Substitutions in a minibinder against a Bacteroidales DUF4177 protein

The target was a DUF4177 domain-containing protein from Bacteroidales, possibly just one domain of it. Its site combined a helix, neighbouring strands and a short stretch of loop, and the binder was a helical protein of 75 residues. All structures here were computed, and every effect on binding was a prediction drawn from the modelled interface, not a measurement.

Target sequence: MRKALFILLVTFSICCFSQGSKYVYARAQWGDKSTCLFYLNDQNPKAKYAEKKDYVLKNDKGEVMHFKHTMEFVNYLANQGWELMQVADISLINFDSETHFYFRKPQSEFTREELDKIIRKE

Starting binder: SLSEEERERRIRRIAREYIKEMEENGALEIFKSLDERSQRAFFRQLIRQVAKEYDFNEEEKDRMMRILEELVAER

Structure prediction before any mutation:
């Protein structure tokens, strides 16, 4: 059955079409050594030197954060104002899978300076 | 070395501890707001992590999924 492919297509379509809805969107996943990789929707995917380590979630002091399990980083992000929208298993080319967590946060919770760094203009 | 009944009790104890933690920190409400496919993906990731810590085989992973689903349904 192609349920996973159908869900994937619907999920990506929703994310793309929601760009005009006054939200910032983000994707999270587990990183190495109990870390969380956190990708904002305006981070340039064509950044050819970006590596997974560049997306490791850090606290306000710039320190790498570590989480015991999934509910810890989900709860941390929720306490920062992020709403968990969907969780999806993504099949990789080598038959492994990754679990992706899709979050959104109202733009009204960001300063203008923060939005200028995040939101890509037209 | 553990009997099948002892393994079942251990898996159920571990699952109850995670569900209780989710209740206490508010994550269960977040989890329940997700559709069923997202809920399963969430639990699959949790089970991957638990399986590494407790060295679960595939049968134990499957059993834990069923137990987690039962525990959520009771709430």
């Amino acid at each position: 059955m192609r349920k996973a492919l159908f869900i994937l297509l619907v999920t990506f379509s929703i994310c793309c079409f929601s760009q005009g809805s006054k939200y910032v969107y983000a994707r999270a996943q587990w990183g190495d050594k109990s870390t969380c990789l956190f990708y904002l929707n305006d981070q340039n995917p064509k950044a050819k030197y970006a590596e997974k380590k560049d997306y490791v979630l850090k606290n306000d002091k710039g320190e790498v954060m570590h989480f015991k399990h999934t509910m810890e980083f989900v709860n941390y992000l929720a306490n920062q104002g992020w709403e968990l929208m969907q969780v999806a298993d993504i099949s990789l080319i080598n038959f492994d899978s990754e679990t992706h967590f899709y979050f959104r946060k109202p733009q009204s919770e960001f300063t203008r300076e923060e939005l200028d760094k995040i939101i890509r203009k037209e | 070395s553990l009997s099948e009944e002892e393994r079942e009790r251990r898996i159920r104890r571990i699952a109850r501890e995670y569900i209780k933690e989710m209740e206490e920190n508010g994550a269960l409400e977040i989890f329940k707001s997700l559709d069923e496919r997202s809920q399963r993906a969430f639990f699959r990731q949790l089970i991957r992590q638990v399986a590494k810590e407790y060295d679960f085989n595939e049968e134990e992973k499957d059993r834990m999924m069923r137990i987690l689903e039962e525990l959520v349904a009771e709430r």

Substitutions always refer to the binder, and each step was compared with the baseline, the best design up to that point.

1. S33R changed a helix 2 serine with no steady target contact. The predicted verdict for binding was a large improvement, and it joined the baseline. Arg33 made no steady contact either, so the interface offered no direct explanation. Arginine favors helices more than serine does and may have steadied this one.

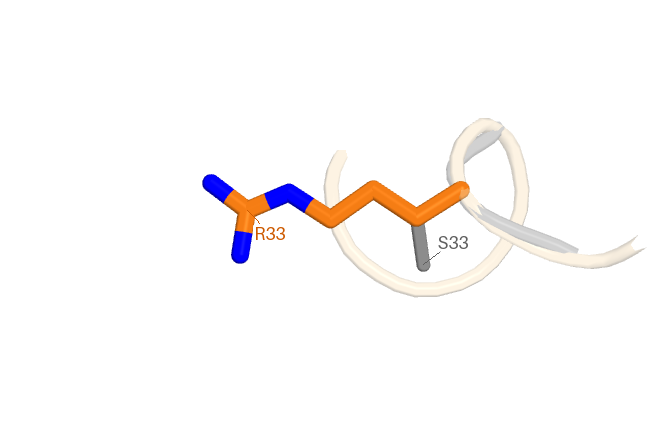
S33R, with no target residue near enough to draw; close-ups show old side chains in gray, new ones in orange and target residues in blue. The close-ups each come from a single predicted structure, whose polar contacts are dashed; the text goes by what most predictions agree on, which may be fewer bonds.

2. F31N replaced a helix 2 phenylalanine that also lacked steady target contact. I'd call it a heavy loser for predicted binding, and it was dropped. The variant could not be placed confidently on the target. The ring may have supported the binder's own core, which a small polar amide would do poorly.

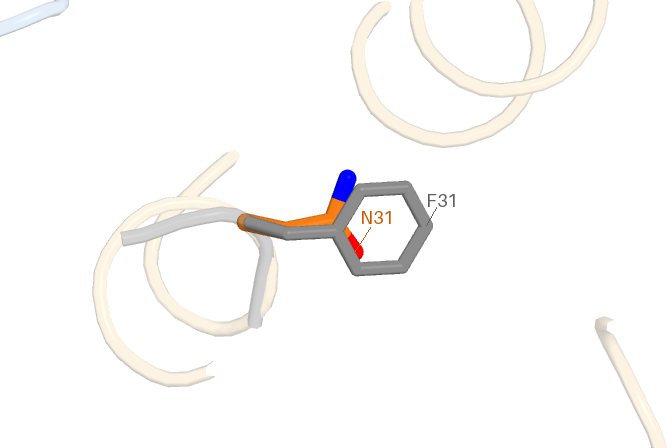
F31N, with no target residue within drawing range.

3. E21W+L34K changed Glu21 in helix 1, which formed a salt bridge with target Lys68 and a hydrogen bond with target His69, though it lay near the like-charged Glu72. Binder Leu34, in a loop, rested against target Leu84. Binding was predicted to weaken sharply, so the baseline stayed. No reliable pose emerged. Losing a charge pair or putting lysine on a greasy patch could each have been responsible.

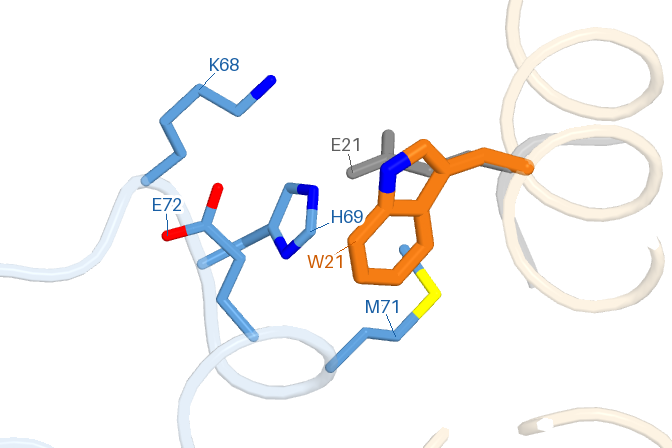
E21W overlaid on the baseline pose, with target Lys68, His69, Met71 and Glu72.

4. E8R+R37A+D62N altered Glu8 in helix 1 and Asp62 in helix 4, neither in steady contact, and Arg37 in helix 3, which grazed target Val87. The set came out strongly unfavorable in the prediction and was discarded. Ala37 still grazed Val87 and binder Ala27 picked up target Met71, but the bridge to target Lys68 disappeared. This step alone could not assign blame.

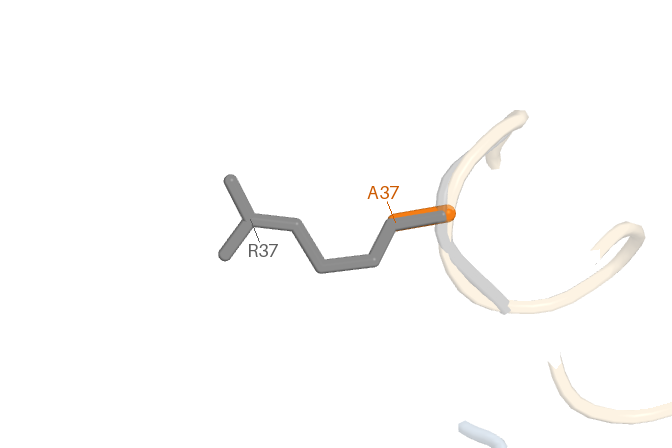
R37A, with no target residue close enough to show.

5. N25S+Q45S+Q49G shortened three interface residues. Asn25 in helix 1 lay against target Asn75, hydrogen bonding through backbone. In helix 3, Gln45 touched target Thr70 and hydrogen bonded to Thr99, while Gln49 touched target Trp30 and His69 and bonded to the Thr70 backbone. The computed verdict was improvement, and all three were carried forward. Ser25 hydrogen bonded to Asn75, Ser45 bonded to Trp30 and Thr70 while touching Thr99 and Phe101, and Gly49 made no steady contact. Binder Glu21 and Leu46 gained target Met71, and binder Phe42 gained Thr70. Smaller side chains probably let the helices settle closer, though no single substitution could be credited.

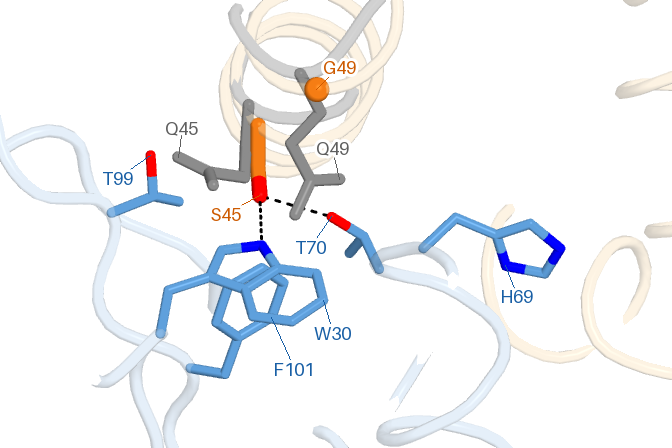
Q45S+Q49G, with target Trp30, His69, Thr70, Thr99 and Phe101.

6. R12Q+F31N paired a helix 1 substitution with the one from step 2, and neither old residue had steady target contact. I'd call the pair a big loser in the model, and it was not kept. Again the binder's placement was uncertain. F31N had done that alone, so little could be learned about R12Q.

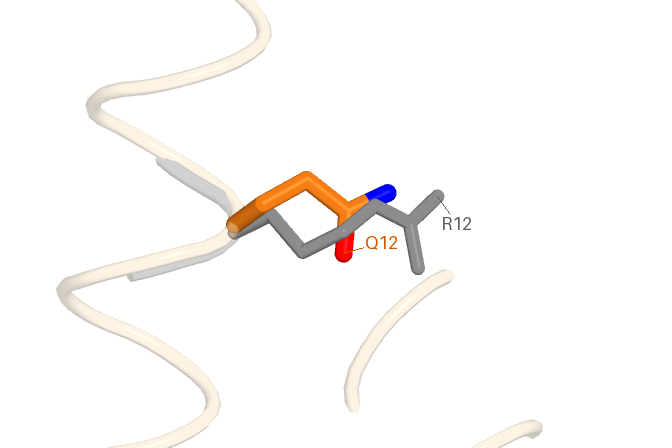
R12Q overlaid on the baseline pose, with no target residue near enough to draw.

7. I47V+K61F changed Ile47 in helix 3 and Lys61 in helix 4, both without steady target contact. Binding was expected to improve, and both entered the baseline. Neither new residue engaged the target. Better packing within the binder was a possibility, but the contacts did not explain the gain.

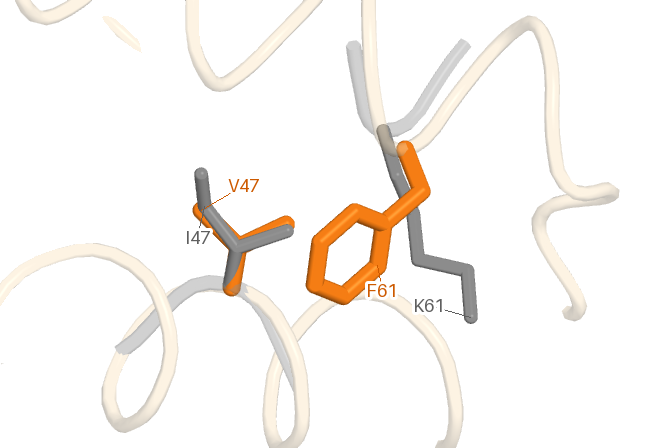
I47V+K61F, with no target residue within drawing range.

8. S25N+S45Q+L46F reversed the two serine substitutions of step 5 and enlarged Leu46 in helix 3. The serines had hydrogen bonded to target Asn75, Trp30 and Thr70, and Leu46 had touched target His69 and Met71. The modelled effect was unfavorable, and the baseline held. Asn25 still met Asn75 and Gln45 still bonded to Thr70, but the Trp30 bond went and Phe46 had no steady contact. Binder Phe42 also lost target Thr70 and Val74, suggesting that the combined bulk loosened the fit.

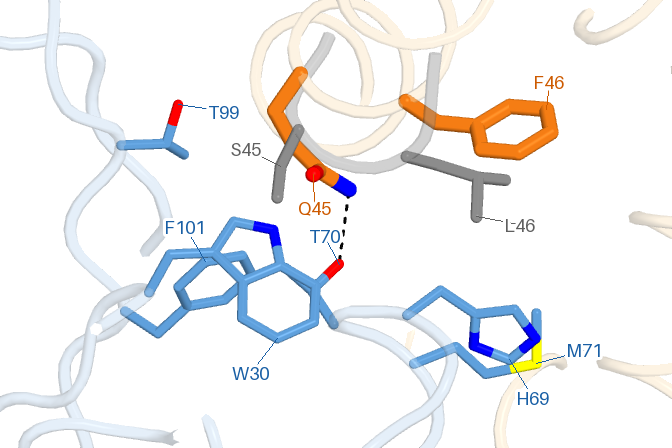
S45Q+L46F, with target Trp30, His69, Thr70, Met71, Thr99 and Phe101.

9. L34P replaced the loop leucine that lay against target Leu84. The predicted verdict was severe impairment, so leucine stayed. Pro34 only brushed target Leu84 and Met85. Binder Phe31 took up contact with Leu84 and Ala27 with Met71, while binder Phe42 lost Leu84 and Glu21 lost its Lys68 bridge. Proline's shorter reach and constrained backbone probably shifted the binder.

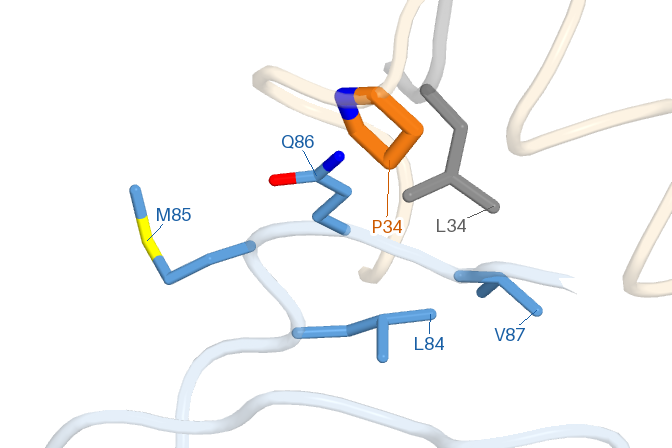
L34P, with target Leu84, Met85, Gln86 and Val87.

10. E8R+E29A removed glutamates in helices 1 and 2 that had no steady target contact. I'd call it neutral for predicted binding, and it was not adopted. The new residues also stayed clear of the target, which made E8R a less likely culprit for step 4.

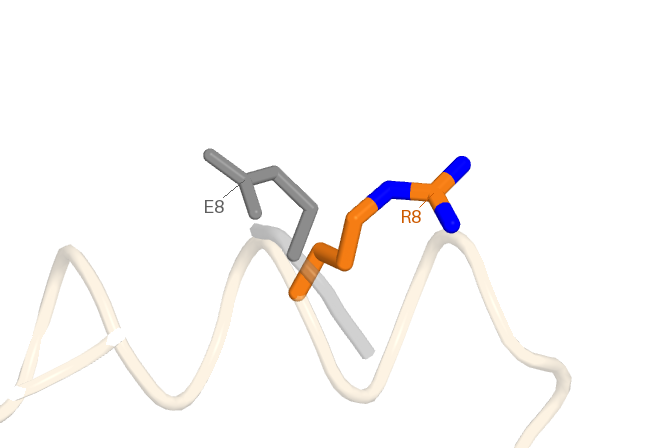
E8R, with no target residue close enough to show.

11. I30K+R44T changed Ile30 in helix 2, which sat against target Val74 and Leu84, and Arg44 in helix 3, which formed a salt bridge with target Asp89. Binding was computed to weaken greatly, and both were rejected. Lys30 made no steady contact, Thr44 hardly reached Asp89, and the bridge to target Lys68 was lost too. A hydrophobic contact and a charge pair went together, so either could have driven the loss.

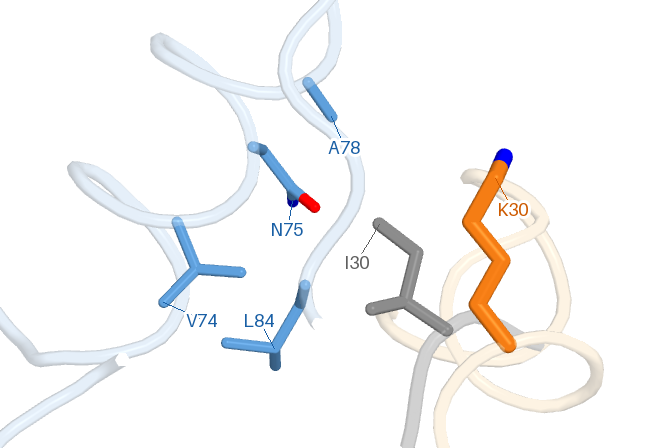
I30K, with target Val74, Asn75, Ala78 and Leu84.

12. Y18R+S38E replaced Tyr18 in helix 1, which covered target His69 and Met71, and Ser38 in helix 3, which touched target Gln86 and hydrogen bonded to the Val87 backbone. The prediction was strongly unfavorable, leaving the baseline unchanged. The model found no dependable binding position. Long charged side chains probably suited a methionine surface or a close backbone contact poorly.

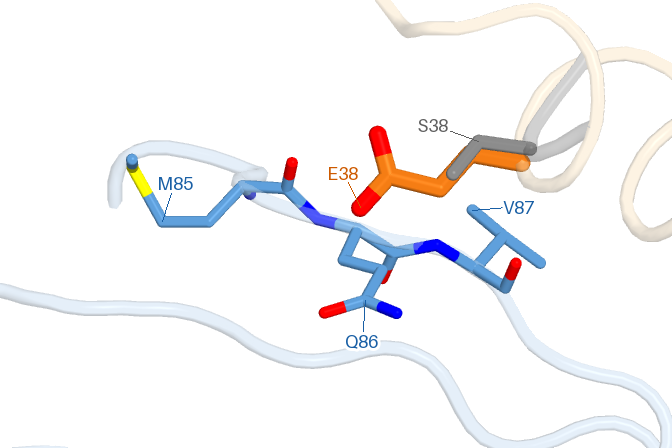
S38E overlaid on the baseline pose, with target Met85, Gln86 and Val87.

13. R16E+R37A+D55G changed Arg16 in helix 1 and Asp55 in a loop, neither in steady contact, plus the arginine that grazed target Val87. The computed verdict was impairment, and the set was dropped. Contacts at those positions were unchanged, but the bridge to target Lys68 was again missing, for no obvious reason.

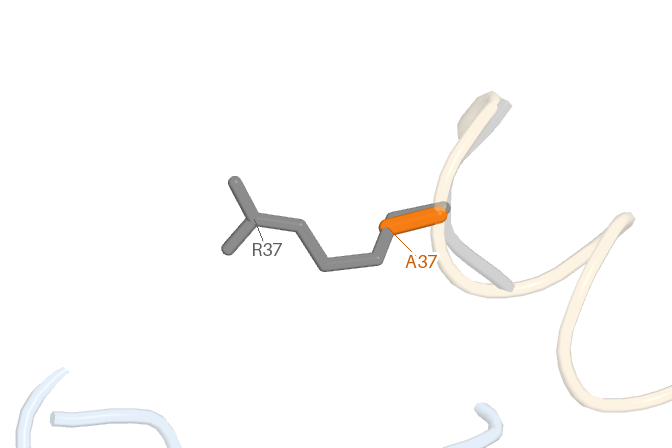
R37A, with no target residue near enough to draw.

14. R37A+D55G+D62N combined the same arginine substitution with the removal of two aspartates that lacked steady target contact. I'd call it a loser for modelled binding, and the baseline stood. The contacts looked the same, including the bridge to target Lys68, and gave no explanation.

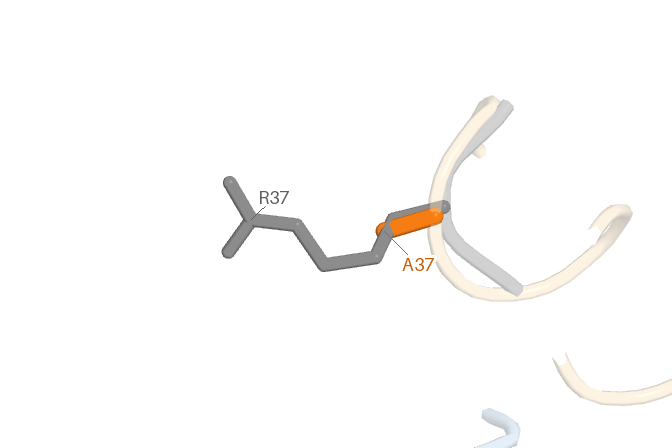
R37A, with no target residue within drawing range.

15. R37A alone removed the helix 3 arginine at the edge of target Val87. Binding was predicted to weaken markedly, so Arg37 stayed. Ala37 kept that faint touch, while binder Glu21 lost its bridge to target Lys68 and binder Phe42 lost target Phe101. R37A could therefore have accounted for steps 4, 13 and 14, although those losses varied in size. Arg37 may have helped indirectly, through charge or the binder's own structure.

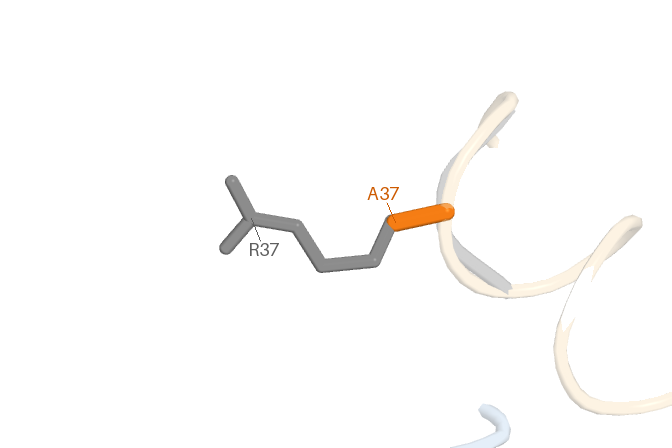
R37A, with no target residue close enough to show.

16. A41V+F42L altered neighbours in helix 3. Ala41 sat on target Val87 and Ala88, and Phe42 spanned target Thr70, Met71, Val74, Leu84 and Phe101. The pair was computed to be highly unfavorable and was not kept. Val41 retained alanine's partners, but Leu42 reached only Met71 and Val87, and binder Glu21 lost its Lys68 bridge and its packing against His69 and Met71. Leucine probably underfilled the pocket, though valine's extra bulk may have contributed.

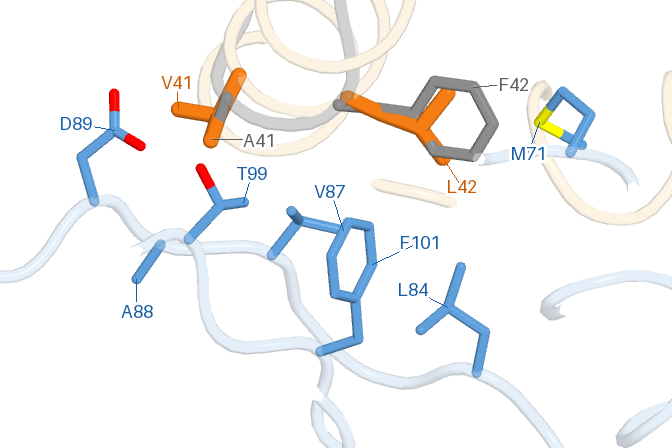
A41V+F42L, with target Met71, Leu84, Val87, Ala88, Asp89, Thr99 and Phe101.

17. E21H+S38L+F42Y changed the binder's partner for target Lys68, its hydrogen bond to the target Val87 backbone, and its central ring. The predicted verdict was major impairment, and the set was rejected. No trustworthy pose was found. Histidine lacks the negative charge, leucine's side chain cannot hydrogen bond, and tyrosine would bring a hydroxyl into a largely nonpolar pocket, so any of them could have mattered.

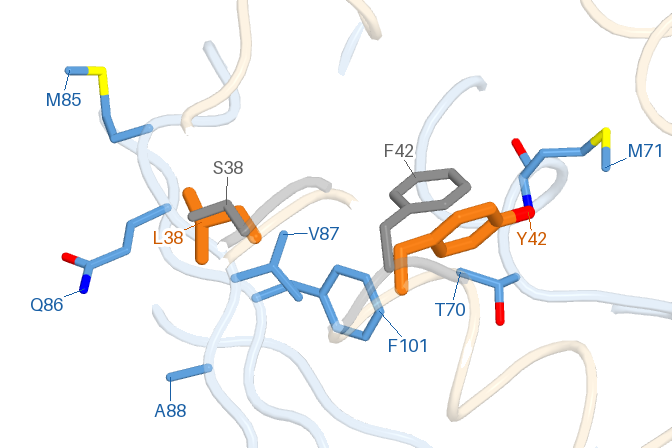
S38L+F42Y overlaid on the baseline pose, with target Thr70, Met71, Met85, Gln86, Val87, Ala88 and Phe101.

The best design overall came from step 7 and carried N25S+S33R+Q45S+I47V+Q49G+K61F. Its modelled interface was confident, and it was predicted to bind far better than the start.

Final binder: SLSEEERERRIRRIAREYIKEMEESGALEIFKRLDERSQRAFFRSLVRGVAKEYDFNEEEFDRMMRILEELVAER

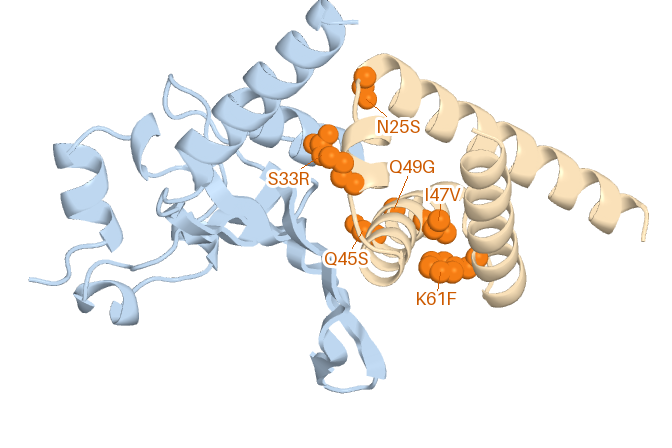
The final complex, with the target in pale blue, the binder in pale orange and side chains that differ from the start as orange spheres.

For this target, the predictions favored a hydrophobic centre with a polar rim. Binder Phe42 filled the middle, Tyr18, Met22 and Leu46 covered target Met71, Ile30 and Leu34 covered target Leu84, and Ala41 lay against the strand. Around them, binder Glu21 paired with target Lys68, Arg44 and Arg48 paired with target Asp89, and Ser38 bonded to the target backbone. Small residues at binder positions 25, 45 and 49 were favored as a group. Much of this rested on combined substitutions or on contacts alone.

The predictions also favored Arg33, Phe31, Arg37 and the Val47 and Phe61 pair in the binder, despite little or no target contact. They argued against proline at 34, asparagine at 31 and alanine at 37, and less directly against charges on the hydrophobic patches, replacing Phe42, or added bulk around positions 45 and 46.